# Substitutions in a minibinder against flavodoxin

The target was flavodoxin from Fusobacteriaceae.

Target sequence: MNIGVFYGSTTGVTEQVAEKLGSLLDAKVFHAGDIEKISEFDTAILATSTWGIGDIQDDWIGPLEKLKSLNLTGKKIGIVGVGDQEAFSSSFVNGMRDLYVAATEANATIVGSTSTDGYSFDESTAIENGKFIGLVIDESNQSNLTDERIEKWVVNFK

Starting minibinder sequence: SINAAFRGLFAAEPDPNLIELAKEALEELERYKNIEPVRYERYRKIAKKALEVAERRLEEALR

In silico complex, binder last:
Amino acid sequence: MNIGVFYGSTTGVTEQVAEKLGSLLDAKVFHAGDIEKISEFDTAILATSTWGIGDIQDDWIGPLEKLKSLNLTGKKIGIVGVGDQEAFSSSFVNGMRDLYVAATEANATIVGSTSTDGYSFDESTAIENGKFIGLVIDESNQSNLTDERIEKWVVNFK
Amino acid sequence: SINAAFRGLFAAEPDPNLIELAKEALEELERYKNIEPVRYERYRKIAKKALEVAERRLEEALR
């Protein structure tokens, strides 16, 4: 039933994406600092931007360690990454990998992989079996595609 | 640490201050050239690319 969205955001872009997801899914939206509440939901969405060398956004640093320590067996987790495929093409959305590893260590099931078609970048650690491990958003280069990408992706959670 | 030099530079959310952030990172990275040369070169390439892209975007916006 209930979906929770958890985000970390520096400039507000990831927060806006999280709020749009919450509206479309009728989901509760939380800052990453409230990650302990993830246990209340059967499905959660975790959203982050990437620091250019592949680091997860600052708000996630403490919460990421808490997430790793939880038992999320039987829960589904979607991952959202915000990045800039041109300016940071060699570490594109790498922060998603940290969320993936933490959620997997907590025994969750990762859902909602997406095609890399339509993106142009050099390297990303957010790829598994030729697909992004979640939803990838680029407001710097492809802002006109953001709504469409989100709307197609939420179908996986209905 | 060298990762501290990149803190705030790479809000991969759009940031109107990317030019200034990239320049700050390039300047700060010089402290690590002889301490962590492999990471220094990788991070320097990333910061230079971000600066080049940010400067191009500004030039296009002022057109």
């Amino acid at each position: 039933m209930n979906i929770g969205v958890f985000y970390g955001s520096t400039t507000g872009v990831t927060e806006q994406v999280a709020e749009k997801l919450g509206s479309l899914l009728d989901a509760k939206v939380f800052h990453a600092g409230d990650i302990e509440k993830i246990s209340e939901f059967d499905t959660a969405i975790l959203a982050t931007s990437t620091w250019g060398i592949g680091d997860i956004q600052d708000d996630w640093i403490g919460p990421l360690e808490k997430l790793k320590s939880l038992n999320l067996t039987g829960k589904k987790i979607g991952i959202v990454g915000v990045g800039d495929q041109e300016a940071f093409s060699s570490s594109f959305v790498n922060g998603m990998r940290d969320l993936y590893v933490a959620a997997t260590e907590a025994n969750a099931t990762i859902v909602g992989s997406t095609s890399t078609d339509g993106y142009s970048f050099d390297e990303s650690t957010a790829i598994e079996n030729g697909k992004f491990i979640g939803l990838v958003i680029d407001e710097s280069n492809q802002s006109n595609l953001t709504d469409e990408r989100i709307e197609k992706w939420v179908v996986n959670f209905k | 640490s060298i990762n501290a030099a990149f803190r705030g530079l790479f809000a991969a959310e759009p940031d109107p201050n990317l030019i200034e952030l990239a320049k700050e990172a390039l300047e700060e990275l010089e402290r690590y050239k002889n301490i962590e040369p492999v990471r220094y070169e990788r991070y320097r390439k990333i910061a230079k690319k971000a600066l080049e892209v940010a400067e191009r975007r500004l030039e296009e916006a002022l057109r």

All structures, and all judgments of whether a substitution strengthened, weakened or preserved binding, were computed rather than measured.

## Phe6Val

With Phe6Val, the binder was predicted to grip the target about as well as the starting design, which served as the reference until a better design replaced it. Phe6, in the binder's first helix, lay against target Ile53. The smaller valine kept this hydrophobic contact, and binder Leu9 gained one with target Phe88. The aromatic ring thus seemed dispensable, but the reference stayed unchanged.

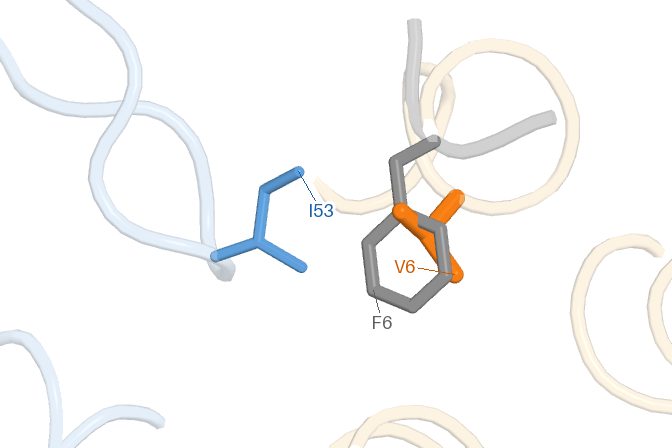
Phe6Val beside target Ile53, with the old side chain in gray, the new one in orange and the target in blue. These views use one predicted model apiece and draw its polar contacts as dashes; a bond that most other predictions lack is treated as absent in the text.

## Phe6Tyr

In the presence of Phe6Tyr, predicted binding was diminished. The variant could not be placed reliably on the target, so the fate of the contact with target Ile53 was unknown. Since phenylalanine and valine were both accepted, the added hydroxyl may have been too polar or reached too far for this site.

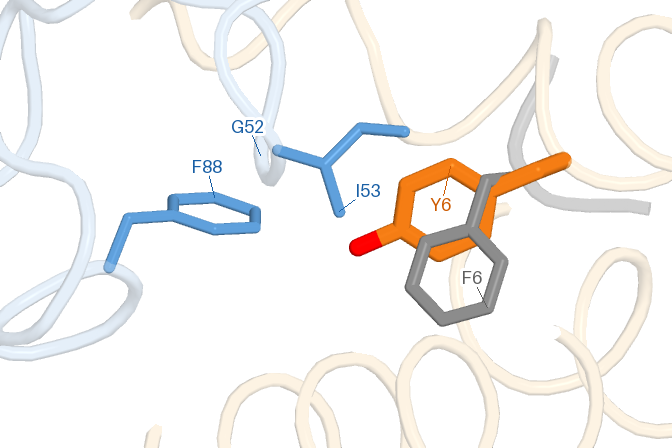
Phe6Tyr with target Gly52, Ile53 and Phe88.

## Arg57Leu

Arg57Leu was classed as strongly reducing predicted affinity. In the reference, Arg57 of the binder's third helix formed salt bridges with target Asp84 and Glu86 and a hydrogen bond with target Asn141. Leucine can supply neither the charge nor the side-chain hydrogen bond, which probably accounted for the loss, although the variant gave no dependable model of the complex.

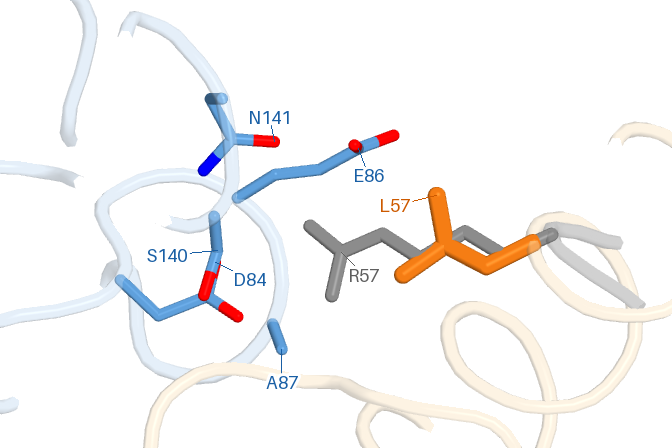
Arg57Leu, superimposed on the reference pose, near target Asp84, Glu86 and Asn141.

## Phe10Met and Arg56Asn

Next to the reference, the design carrying Phe10Met and Arg56Asn was predicted to bind worse. Phe10, in the loop after the binder's first helix, had rested against target Trp51, Gly52 and Phe88, while Arg56 in its third helix had paired with target Glu86. The variant's binding mode was uncertain, and removal of the ring, the charge or both could have been responsible.

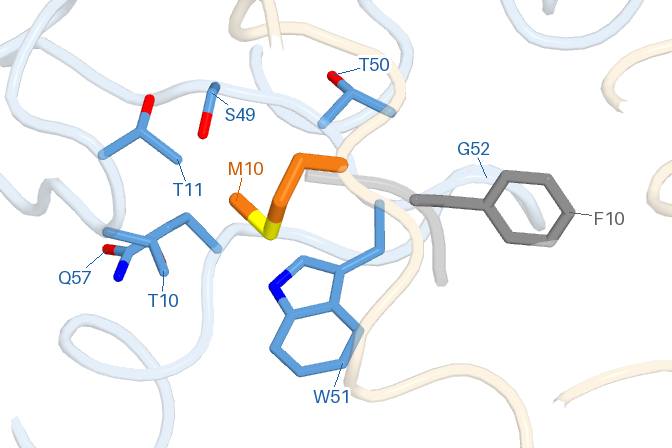
Phe10Met near target Thr50, Trp51 and Gly52.

## Phe6Val and Phe10Pro

With Phe6Val and Phe10Pro, the binder was expected to grip the target better. Binder Val6 still met target Ile53, while Pro10 kept only target Trp51 among the partners of the former phenylalanine. Binder Leu9 again settled against target Phe88.

Because Phe6Val alone had been neutral, the gain pointed to proline, at least in combination with valine. Its ring restricts the backbone and may have held the loop in a shape suited to the target. This design became the reference.

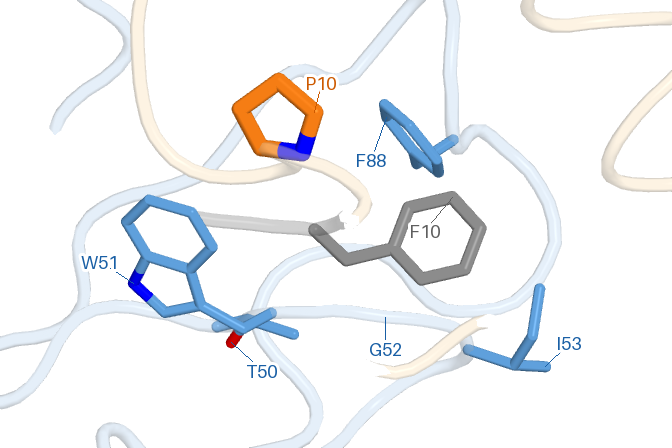
Phe10Pro with target Trp51, Gly52 and Phe88.

## Ala47Val

In the presence of Ala47Val, modelled binding appeared greatly enhanced. Ala47, in the binder's third helix, had made no lasting contact with the target, and valine only grazed target Ile53. Elsewhere, binder Arg7 came to lie against target Asp55, formed a salt bridge with it and hydrogen-bonded to the backbone of target Ile56.

The marginal contact at position 47 hardly explained so large a gain. The bulkier side chain may instead have adjusted the binder's own packing and thereby its fit. Ala47Val was carried forward in the new reference.

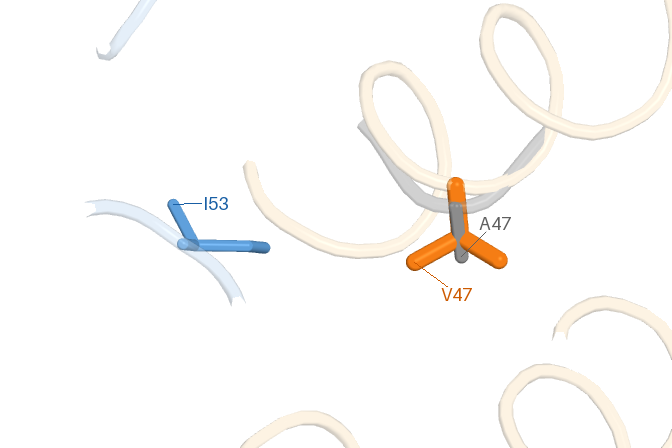
Ala47Val beside target Ile53.

## Leu9Phe

The predictions marked Leu9Phe as strongly affinity-reducing. This binder loop residue kept its backbone hydrogen bond with target Gly52 and its contact with target Phe88, and now also leaned on Gly52. Binder Ala12 and Glu13 gained contacts, but binder Arg7 lost its interactions with target Asp55 and Ile56. The larger ring may have shifted the loop at a cost that the new contacts could not repay. Leucine was retained.

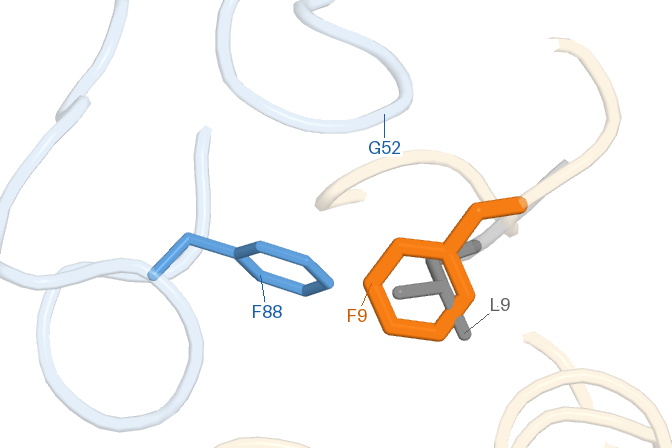
Leu9Phe with target Gly52 and Phe88.

## Leu18Glu and Ala25Val

Compared with the reference, the design with Leu18Glu and Ala25Val was predicted to bind far worse. Both positions lay in the binder's second helix. Leu18 had touched target Phe88, whereas Glu18 found no stable partner, and position 25 had none before or after. Binder Pro14, Ile46 and Ala50 also lost contact with target Ser140, Ser90 and Ala87, respectively. A carboxylate beside a hydrophobic ring was a plausible cause, although an internal effect of Ala25Val could not be excluded. Neither substitution was kept.

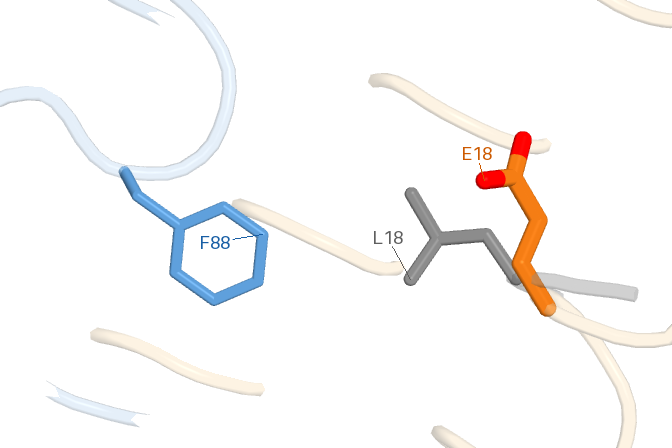
Leu18Glu beside target Phe88.

## Pro14Ile and Lys49His

With Pro14Ile and Lys49His, the binder's predicted grip on the target weakened. In the binder's loop, Ile14 met target Glu139 and Ser140 as proline had. In its third helix, Lys49 had only brushed the target, whereas His49 hydrogen-bonded to the backbone of target Glu86 and rested on Ala87. Binder Ala12 and Glu13 gained contacts, while binder Ile46 parted from target Ser90.

These changes did not explain the decline, which might have reflected the loss of proline's rigidity or of lysine's charge near an acidic surface. The reference stood.

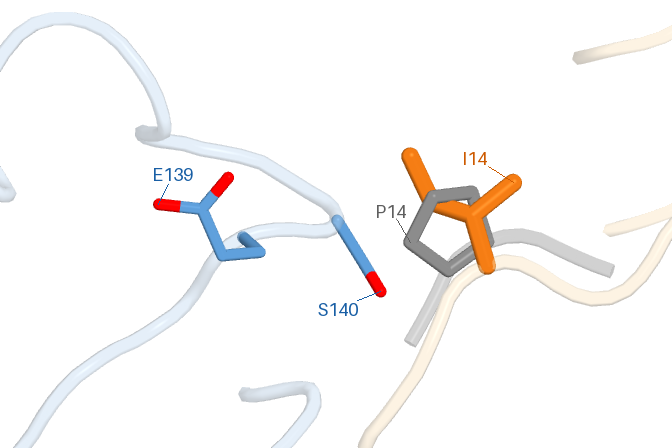
Pro14Ile with target Glu139 and Ser140.

## Gly8Ser and Arg57Leu

In the presence of Gly8Ser and Arg57Leu, computed binding fell sharply. Gly8 in the binder's loop had made only glancing contact with target Trp51, and no trustworthy arrangement emerged for the variant. Arg57Leu, which removed the charged partner of target Asp84 and Glu86, had already been very damaging alone and probably sufficed here. The effect of Gly8Ser remained unresolved, and the design was set aside.

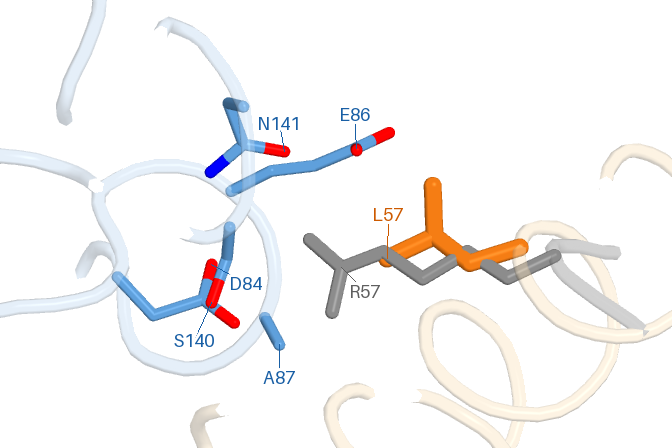
Arg57Leu, overlaid on the reference pose, near target Asp84, Glu86 and Asn141.

## Ala12Tyr and Arg56Lys

Together, Ala12Tyr and Arg56Lys were classed as greatly lowering predicted affinity. Ala12 in the binder's loop had contacted target Ser49 and Val82 and shared a backbone hydrogen bond with Thr50. Tyrosine spread further, across target Thr11, Val13, Trp51 and Gly83, and hydrogen-bonded to Thr11, while the bond to Thr50 passed to binder Ala11. Binder Lys56, despite its positive charge, did not maintain the salt bridge with target Glu86.

A broader contact surface was therefore no guarantee of improvement. Tyrosine may have displaced the loop, or lysine may have lacked arginine's reach. Neither was adopted.

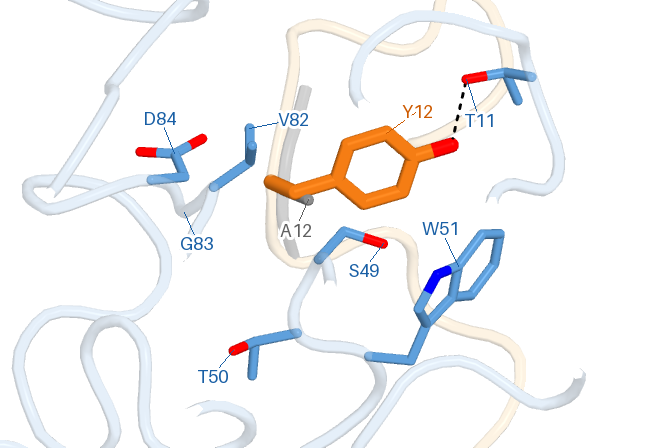
Ala12Tyr among target Thr11, Ser49, Thr50, Trp51 and Val82.

## Ala50Leu and Val53His

Next to the reference, the variant with Ala50Leu and Val53His was expected to bind far worse. On the binder's third helix, Ala50 had fitted against target Ala87 and Phe88, and Val53 against target Glu86 and Ala87. Larger side chains may have prevented this close approach, but the variant's position was too uncertain to confirm a clash at either site. The reference was unchanged.

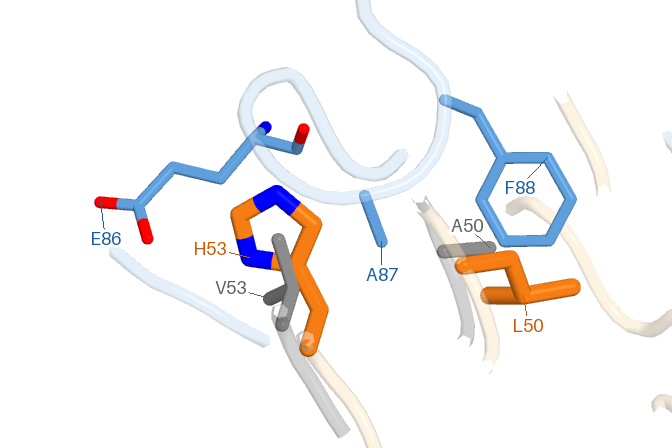
Ala50Leu and Val53His with target Glu86, Ala87 and Phe88.

## Arg56His and Arg57Tyr

With Arg56His and Arg57Tyr, the binder was predicted to hold the target far less well. Binder His56 made no persistent contact. Binder Tyr57 hydrogen-bonded to target Asp84 and Asn141 and lay against the latter, but the salt bridges of both arginines were gone. Binder Arg7 also lost its close packing with target Asp55 and its bond to Ile56. Neutral hydrogen bonds apparently could not replace charge pairing at this acidic patch, and both arginines were retained.

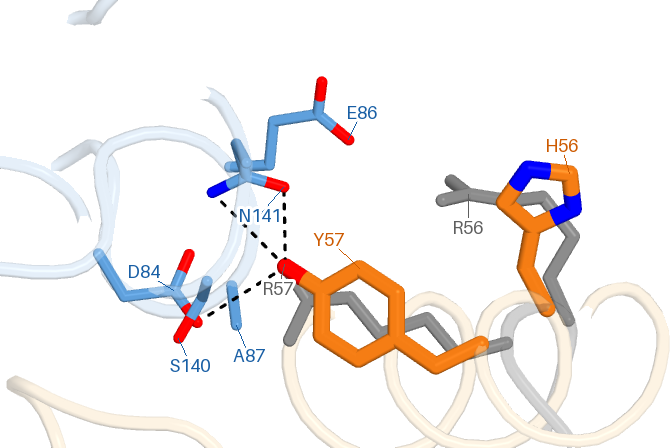
Arg56His and Arg57Tyr near target Asp84, Glu86 and Asn141.

## Ala11Thr and Glu13Leu

In the presence of Ala11Thr and Glu13Leu, modelled binding appeared greatly diminished. At binder loop position 11, threonine gave up alanine's contact with target Trp51 and backbone bond with Asp84, while gaining hydrogen bonds to the backbone of target Thr50 and Val82. Binder Leu13 still touched target Thr11 but lacked glutamate's hydrogen bond to it and its contact with target Val13. Binder Arg7 again loosened its hold on target Asp55 and Ile56. Leucine probably suited this polar site poorly, though the two effects were not separated. The design was not carried forward.

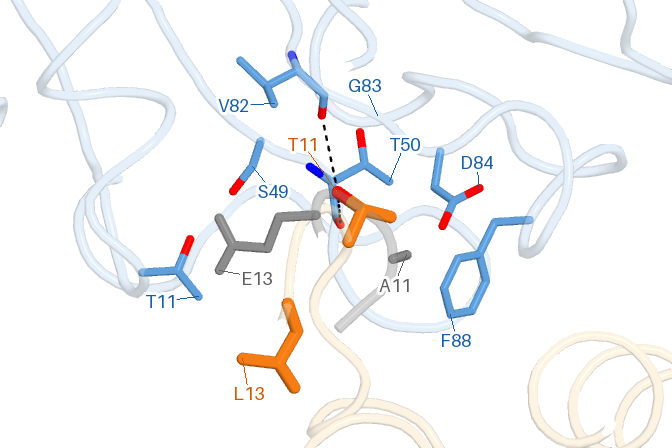
Ala11Thr and Glu13Leu near target Thr11, Thr50, Val82 and Asp84.

## Ala12Gly and Lys48Glu

The predictions marked the pair Ala12Gly and Lys48Glu as affinity-enhancing. Binder Gly12 lost alanine's contacts with target Ser49 and Val82 but kept the backbone hydrogen bond with Thr50. Binder Ala11 now also bonded to and rested on Thr50, and binder Glu13 exchanged its packing against target Thr11 for a bond to that residue's backbone. Position 48, in the binder's third helix, had no consistent contact in either form.

Glycine may have let the loop lie more closely along the target's backbone, although an indirect contribution from Glu48 remained possible. Both substitutions entered the new reference.

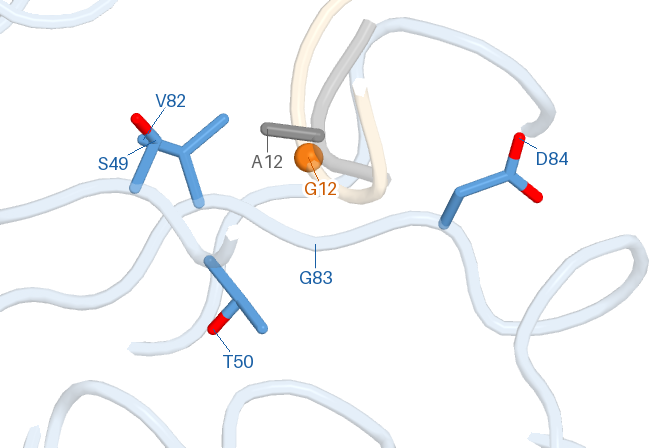
Ala12Gly with target Ser49, Thr50 and Val82.

## Arg7Asn and Gly8Phe

Relative to this reference, the design with Arg7Asn and Gly8Phe was predicted to bind worse. Binder Arg7 had formed salt bridges with target Asp55 and Asp58, whereas asparagine merely skimmed target Trp51, Gly52 and Asp55. Binder Phe8, like glycine, scarcely reached Trp51. The lost charge or the reduced backbone freedom at position 8 could have caused the decline, and neither substitution was kept.

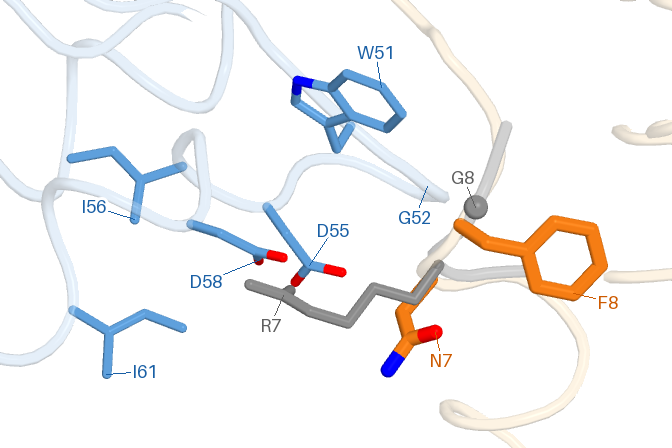
Arg7Asn and Gly8Phe near target Trp51, Asp55 and Asp58.

## Glu13Tyr and Pro14Tyr

With Glu13Tyr and Pro14Tyr, the binder's computed grip was far weaker. Binder Glu13 had hydrogen-bonded to target Thr11, Thr14 and Ser49, whereas tyrosine only lay against target Thr11 and Trp51. Binder Tyr14 traded proline's contacts with target Glu139 and Ser140 for a hydrogen bond from its backbone to Ser140. A carboxylate suits a cluster of hydroxyl and amide donors, so its removal was a likely cause, perhaps compounded by the loss of proline. The reference stood.

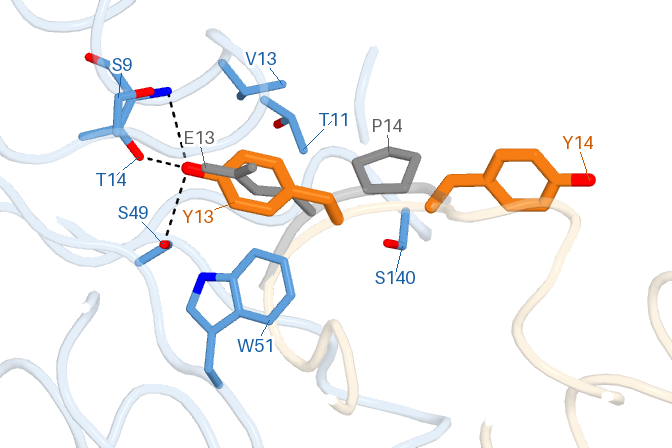
Glu13Tyr and Pro14Tyr near target Thr11, Thr14, Ser49, Trp51 and Ser140.

## Val53Ala

In the presence of Val53Ala, predicted binding appeared essentially unaffected. Alanine preserved the third helix's contacts with target Glu86 and Ala87, and binder Asn3 gained a hydrogen bond to target Asp55. A methyl group seemed sufficient here, but it offered no clear advantage and valine was retained.

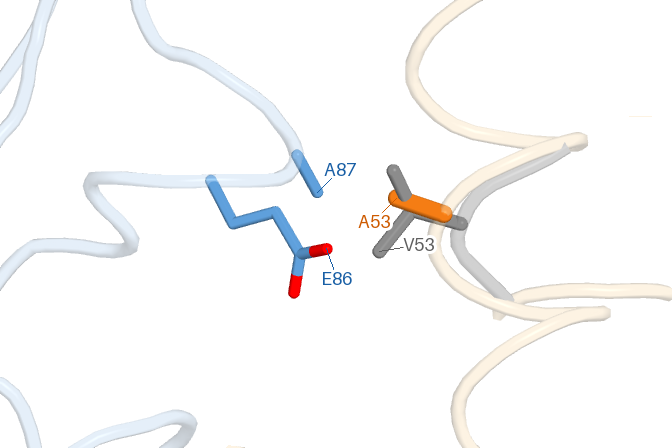
Val53Ala with target Glu86 and Ala87.

## Arg7Lys

Arg7Lys was classed as roughly neutral for predicted affinity. Lysine lost the salt bridges with target Asp55 and Asp58 and made only faint contact with target Trp51, Gly52 and Asp55, while binder Lys49 gained a hydrogen bond to target Ser89. Those particular bridges therefore seemed dispensable, perhaps because a nearby positive charge was enough or because the new bond compensated. Arginine remained in the reference.

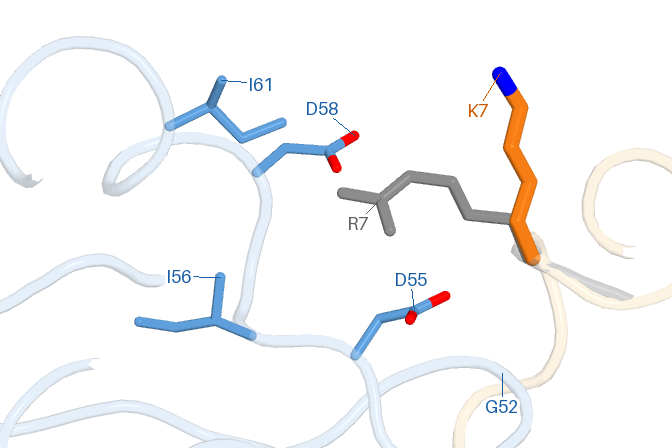
Arg7Lys near target Gly52, Asp55 and Asp58.

## Phe6Val, Phe10Pro, Ala12Gly, Ala47Val and Lys48Glu in combination

The highest-ranked design carried these five substitutions and was predicted to bind far better than the starting design, with a confidently modelled interface.

Final sequence: SINAAVRGLPAGEPDPNLIELAKEALEELERYKNIEPVRYERYRKIVEKALEVAERRLEEALR

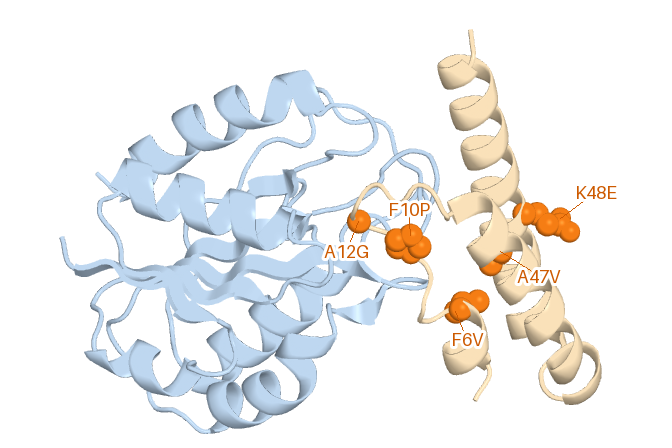
The whole final complex, with the target in pale blue, the binder in pale orange and the side chains that differ from the start as orange spheres.

The predictions favored a binder whose loop lay closely along the target, with backbone hydrogen bonds from Leu9, Ala11 and Gly12 to target Gly52, Thr50 and Asp84. The preferred loop had proline at position 10 against target Trp51, small residues at 11 and 12, glutamate at 13 among the hydroxyls of target Thr11, Thr14 and Ser49, and proline at 14. Several of these preferences rested on paired substitutions and remained tentative.

Around target Ile53 and Phe88, the predictions favored well-fitted hydrophobic side chains. Binder Val6, Tyr43 and Ile46 covered Ile53, with the strongly favored Val47 at its edge, while binder Leu9, Leu18 and Ala50 surrounded Phe88. Phenylalanine was also tolerated at position 6, and either valine or alanine at 53. The target's acidic patches were best met by positive charge: most clearly binder Arg57 against Asp84 and Glu86, probably Arg56 beside it, and arginine or lysine at position 7 near target Asp55 and Asp58.

The clearest changes to avoid in the binder were tyrosine at position 6, phenylalanine at 9 and loss of arginine at 57. On the evidence of paired substitutions, the predictions also disfavored an acidic residue at 18, removal of the carboxylate at 13, and bulky side chains at 12, 50 and 53, where small ones already reached the target.